# A helical minibinder against a MafI family immunity protein

A glutamine in a surface loop stands out in this site on the target, a MafI family immunity protein from an unclassified Pseudomonas. Beside it, helices present tyrosines and small nonpolar residues amid many acidic side chains. The binder is a helical protein of 90 residues. All structures and binding effects here are predictions from computation, not experimental results.

Target sequence: MHHRNKDLRADFIEVLDEVSTLMSMAYEQLGPVPEDHALAQAGLENGREAVLDYVDHNEASLAFEHLLYMIDEPPLVISKKCRVVLARIATTLEMPFNE

Starting binder: MSLREKIKKVSKRAIAEAYEALKNPEVSDEEIIKALKRVMINLLILPESRKKLKKVSKKIRKLAKNPSREKAKEILDELLEIYIELFILN

Each trial alters the working design, meaning the best so far, and is compared with it.

## The second helix at target Leu62

The first trial changes binder leucine 44 to tyrosine. The leucine rests against target Leu62, and its backbone hydrogen-bonds to target Tyr54. The change is predicted to destabilize the complex, so leucine stays. The variant has no reliable placement on the target, perhaps because the ring fits poorly here.

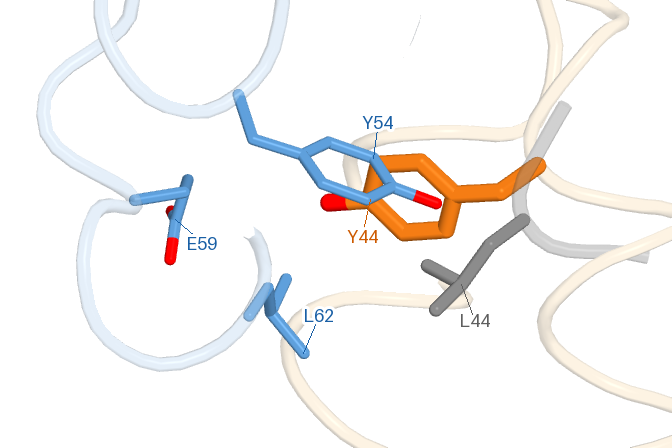
Binder leucine 44 (gray) to tyrosine (orange), with target Tyr54, Glu59 and Leu62 in blue. The close-ups each come from a single predicted structure, whose polar contacts are dashed; the text counts only contacts that most of the models share.

## The first helix at target Glu45

Binder Lys6 forms a salt bridge with target Glu45. Changing lysine 6 to histidine comes out ahead in the prediction, and His6 enters the working design. The ring lies against target Ala42, a contact that may make up for the lost salt bridge.

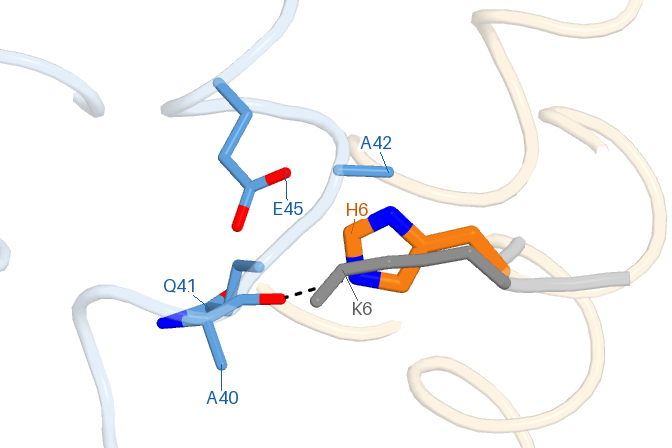
Binder lysine 6 to histidine, beside target Ala42 and Glu45.

The next trial changes histidine 6 to glutamate, removing that ring from target Ala42. The modelled interaction gets much weaker, and histidine is kept. No dependable pose emerges; repulsion between the new carboxylate and target Glu45 is a likely cause.

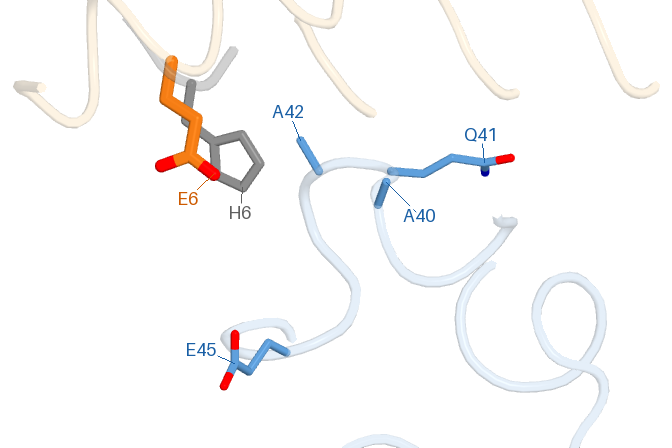
Binder histidine 6 to glutamate, beside target Ala42 and Glu45.

## Around target Tyr54 and Gly43

Back against target Leu62, binder leucine 44 to methionine is expected to hurt and is dropped. Methionine keeps the backbone hydrogen bond and the contact with target Leu62, and also leans on target Tyr54. These contacts do not explain the loss, though ordering a more flexible chain may carry a cost.

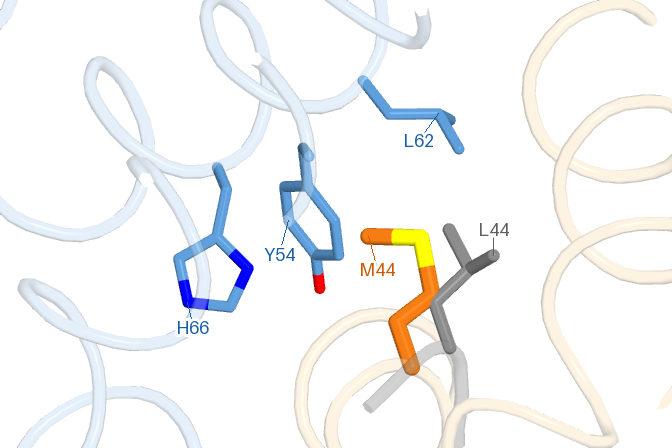
Binder leucine 44 to methionine, with target Tyr54, Leu62 and His66.

On the third helix, binder Arg50 pairs with target Asp53 and lies against target Tyr54 and Leu62. Arginine 50 to asparagine is predicted to diminish binding sharply, so arginine remains. The variant's placement is uncertain, but a short, neutral amide presumably supplies neither the reach nor the charge.

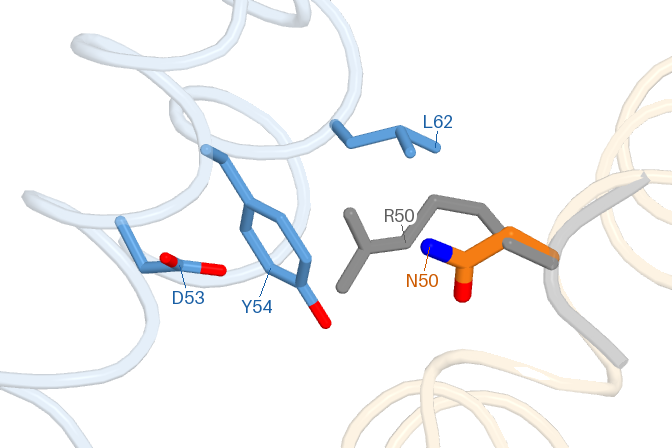
Binder arginine 50 to asparagine, overlaid on the earlier pose, with target Asp53, Tyr54 and Leu62.

One trial combines binder leucine 3 to valine, arginine 13 to asparagine and leucine 44 to lysine. Leu3 grazes target Ala42 and Asn46, Arg13 hydrogen-bonds to the backbone of target Glu35, and Leu44 meets target Tyr54 and Leu62. The set comes out far behind in the prediction and is discarded. It yields no trustworthy pose. A charge against target Leu62 could be costly, but no single change can be blamed.

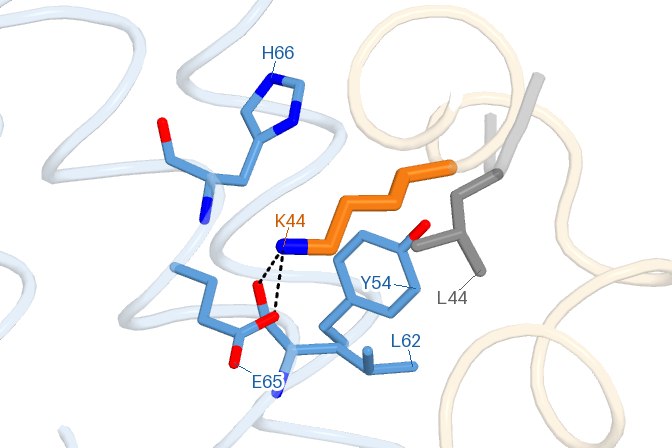
Binder leucine 44 to lysine, with target Tyr54, Leu62, Glu65 and His66.

Binder Ile45 sits on target Ala42 and Gly43. With isoleucine 45 to leucine, the modelled interaction gets weaker, and isoleucine stays. The complex has no well-defined pose. Since the two residues are isomers, the position of the branch probably matters against such small target residues.

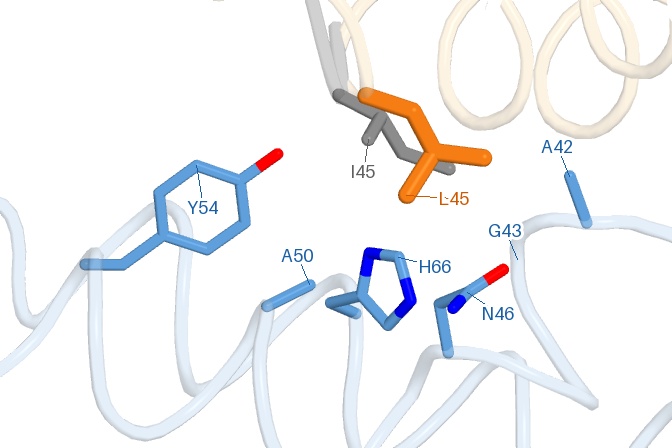
Binder isoleucine 45 to leucine, overlaid on the earlier pose, near target Ala42, Gly43 and Asn46.

Next come binder lysine 34 to leucine, asparagine 42 to valine and leucine 44 to aspartate. Lys34 brushes target Asp72, Asn42 hydrogen-bonds to target Gln41 and the backbone of target Ala42 and Gly43, and Leu44 rests on target Leu62. Together they are predicted to destabilize the complex, and none is kept. The pose is unresolved. Valine cannot make the amide's hydrogen bonds, and aspartate brings charge to a nonpolar contact, so either could contribute.

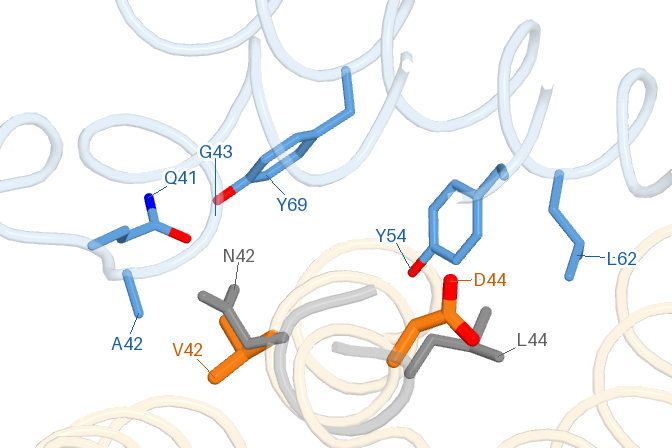
Binder asparagine 42 to valine and leucine 44 to aspartate, overlaid on the earlier pose, with target Gln41, Tyr54 and Leu62.

## The second helix at target Tyr69

Binder Ile41 touches target His66 and Tyr69. Isoleucine 41 to phenylalanine is predicted to boost binding greatly, and Phe41 joins His6 in the working design. The ring keeps both partners and extends to target Leu62 and Glu65, so it probably covers this helical face more fully.

Elsewhere, binder Arg13 gains a hydrogen bond to the backbone of target Ala40. The hydrogen bonds from binder Leu44 to target Tyr54 and from binder Ser57 to target Glu65 disappear, as does the contact of binder Lys54 with target Leu62. The gains apparently outweigh these losses.

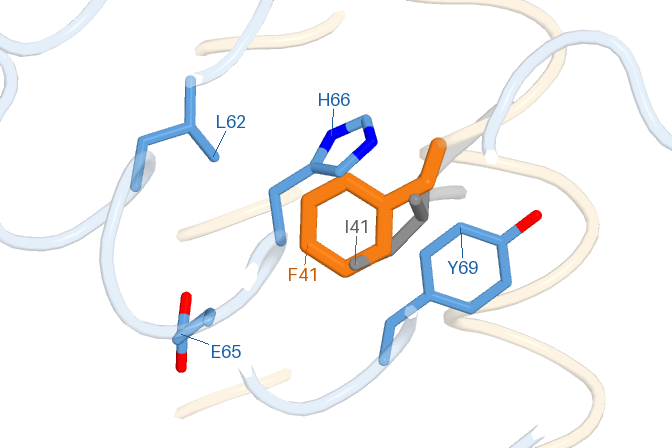
Binder isoleucine 41 to phenylalanine, with target Leu62, Glu65, His66 and Tyr69.

Binder Asn42 now hydrogen-bonds to target Gln41 and Tyr69 and to the backbone of target Ala42 and Gly43. Asparagine 42 to serine is expected to hurt badly and is not adopted. The binder shifts, leaving serine with only a backbone hydrogen bond to target Tyr54, while binder His6 and Arg13 lose their packing against target Ala42 and Asp36. Serine seems unable to replace an amide that can donate and accept bonds in several directions.

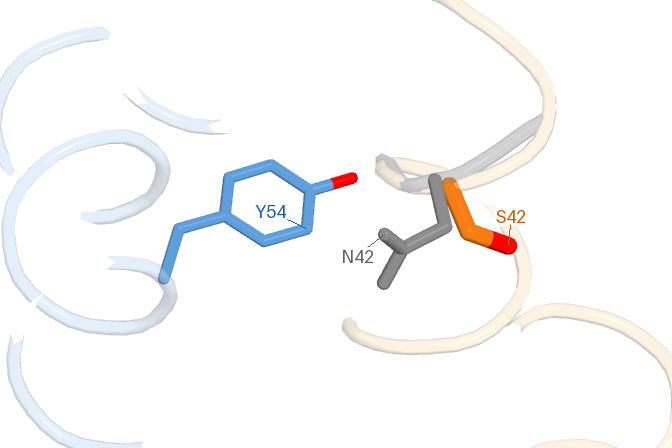
Binder asparagine 42 to serine near target Tyr54, with the old binder overlaid on the new pose.

## Behind the contact surface

This trial changes binder lysine 23 to glutamate, methionine 40 to isoleucine and leucine 53 to lysine, all at positions without a consistent target contact. The modelled interaction gets much weaker, and the working design stands. The new residues make no lasting contact either, yet the pose moves. Binder His6 and Arg13 lose hydrogen bonds to target Glu45 and Ala40, and binder Arg38 leaves target Gln41. The effect is presumably indirect, perhaps through the packing of the binder's own helices.

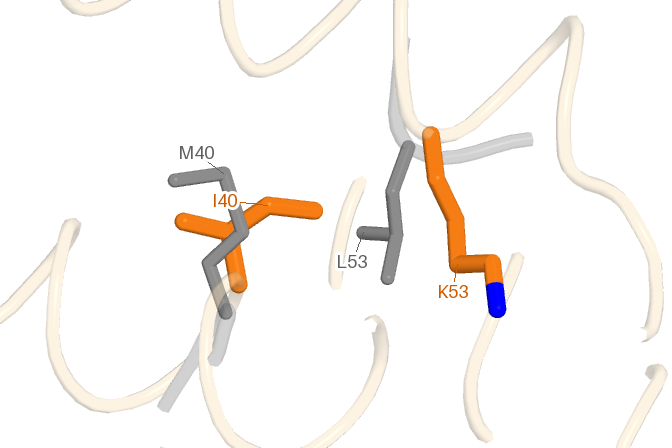
Binder leucine 53 to lysine and methionine 40 to isoleucine, with no target residue near enough to draw.

## From target Asp53 to the Gln41 loop

Binder Arg50 still bridges to target Asp53 and lies along target Tyr54. Arginine 50 to histidine comes out behind in the prediction, so arginine is retained. Histidine only skims those two residues. As with asparagine, a shorter, largely neutral side chain seems a poor substitute.

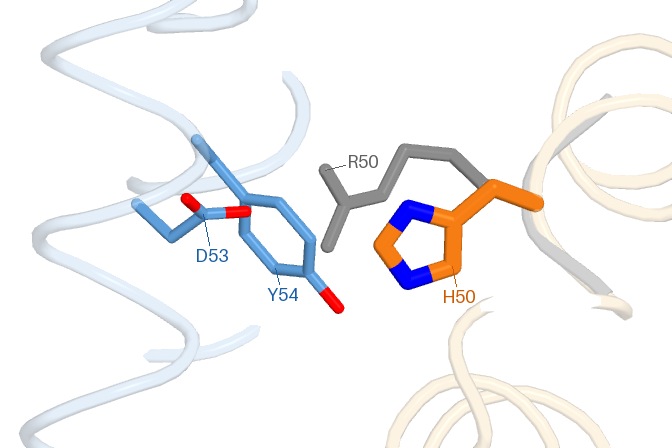
Binder arginine 50 to histidine, with target Asp53 and Tyr54.

Another trial joins binder arginine 13 to asparagine, asparagine 42 to arginine and isoleucine 45 to leucine. Arg13 holds the target loop at Glu35, Asp36 and Ala40, Asn42 makes its hydrogen bonds around target Gln41, and Ile45 covers target Ala42, Gly43 and Asn46. The combination is predicted to destabilize the complex severely and is set aside. The binder sits differently, with its Arg42 paired to target Asp53, its Leu45 on target Tyr54 and Leu62, and its Asn13 without a regular partner. These new contacts apparently cannot replace the original arrangement.

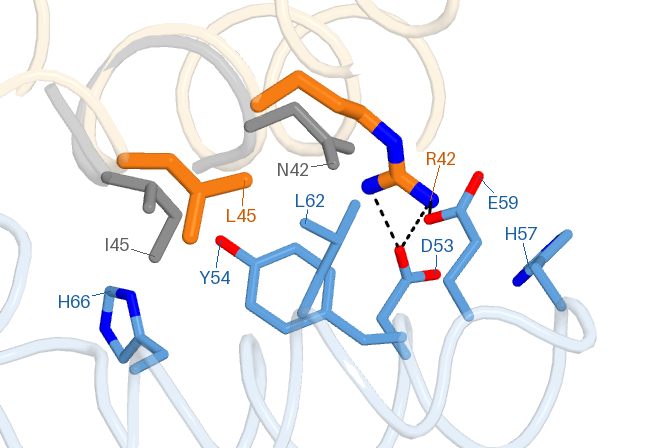
Binder asparagine 42 to arginine and isoleucine 45 to leucine near target Asp53, Tyr54 and Leu62, with the old binder overlaid on the new pose.

The following trial changes binder histidine 6 to lysine, alanine 14 to leucine and leucine 86 to lysine. His6 touches target Ala42 and hydrogen-bonds to target Glu45, while the other two have no persistent target contact. The set is predicted to stabilize the complex, and all three enter the working design. Lys6 regains its salt bridge to target Glu45, Leu14 reaches target Gln41, and Lys86 stays out of the interface.

Binder Ile7 now meets target Ala42, and binder Asn42 presses against target Gln41 as binder Arg38 leaves it. Added nonpolar contact along the first helix may explain the gain, but no change is isolated, so this does not show that lysine now beats histidine at position 6.

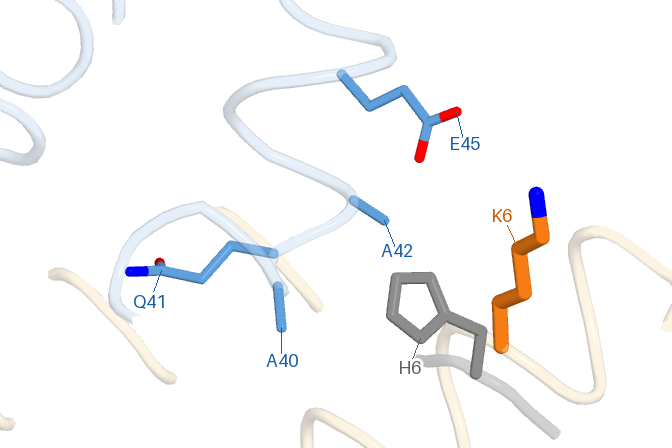
Binder histidine 6 to lysine, with target Gln41, Ala42 and Glu45.

## The acidic rim and target Leu62

Binder Lys54 lies against target Glu59 and forms a salt bridge with it. Lysine 54 to arginine leaves predicted binding essentially unchanged, and lysine stays. Arginine makes the same contacts, and binder Val10 picks up target Ala40. Either positive side chain appears to serve.

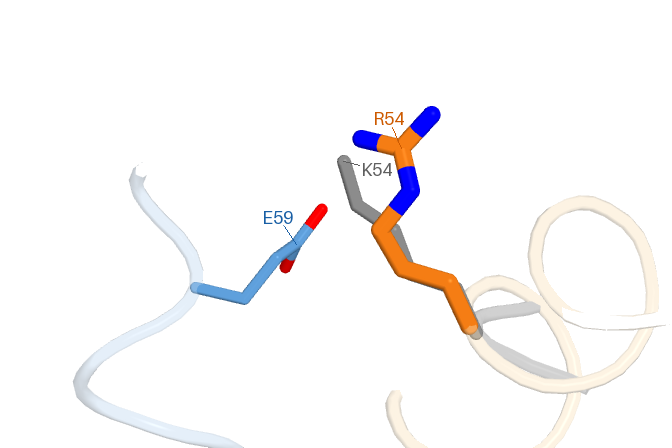
Binder lysine 54 to arginine, with target Glu59.

Binder leucine 3 to asparagine, lysine 34 to arginine and leucine 44 to alanine are tried together. Leu3 lightly touches target Ala42 and Asn46, Lys34 pairs with target Asp72, and Leu44 rests on target Leu62. The changes are predicted to diminish binding and are not carried forward. Asn3 hydrogen-bonds to target Asn46, Arg34 bonds to the backbone of target Asp72 and pairs with target Glu73, and the Ala44 backbone bonds to target Tyr54.

Although other contacts also form, position 44 no longer covers target Leu62, and binder Ile7, Lys9 and Val10 lose packing against the target. New polar bonds may not repay that lost packing, though the changes cannot be judged separately.

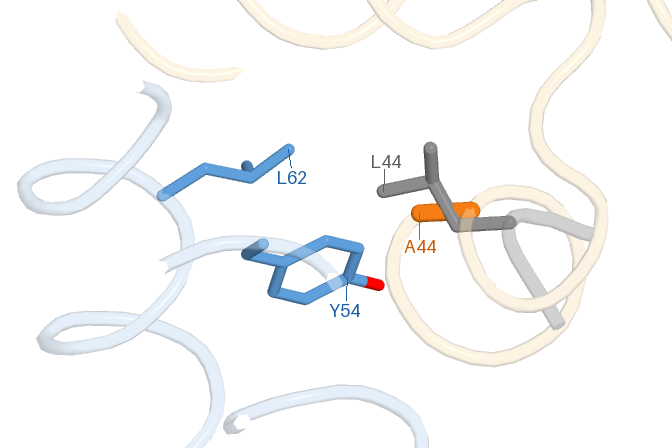
Binder leucine 44 to alanine, with target Tyr54 and Leu62.

## The whole interface

The best design comes out far ahead of the start in the prediction, with a confidently modelled interface. It carries alanine 14 to leucine, isoleucine 41 to phenylalanine and leucine 86 to lysine, while position 6 is back to lysine.

Final binder: MSLREKIKKVSKRLIAEAYEALKNPEVSDEEIIKALKRVMFNLLILPESRKKLKKVSKKIRKLAKNPSREKAKEILDELLEIYIEKFILN

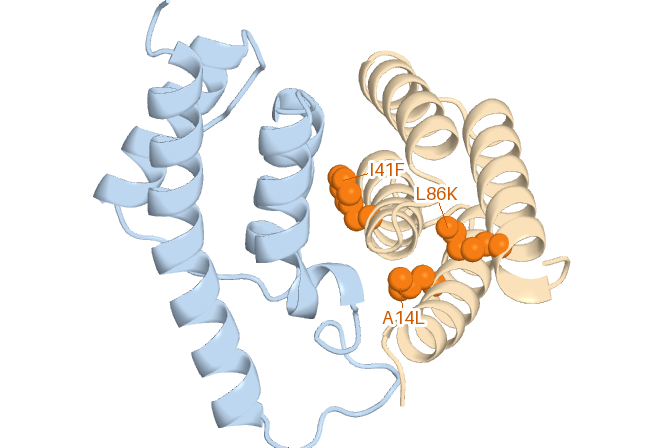
The final complex, with the target pale blue, the binder pale orange and side chains that differ from the start as orange spheres.

The predictions favor a closely fitted second helix on the binder. They prefer phenylalanine at 41 against target His66 and Tyr69, asparagine at 42 to bond with target Gln41 and the adjoining backbone, leucine at 44 on target Leu62, and isoleucine at 45 over target Ala42 and Gly43. Binder Leu14 may add useful cover on target Gln41, though it is tested only in combination.

Around this center, they favor positive side chains facing the target's acids, notably arginine at 50 for target Asp53 and lysine or arginine at 54 for target Glu59. Position 6 accepts histidine or lysine. They argue against an acid near target Glu45, shorter side chains at binder positions 42 and 50, and even conservative swaps at 44 and 45. Positions away from the target also call for care, since changing them can move the whole modelled interface.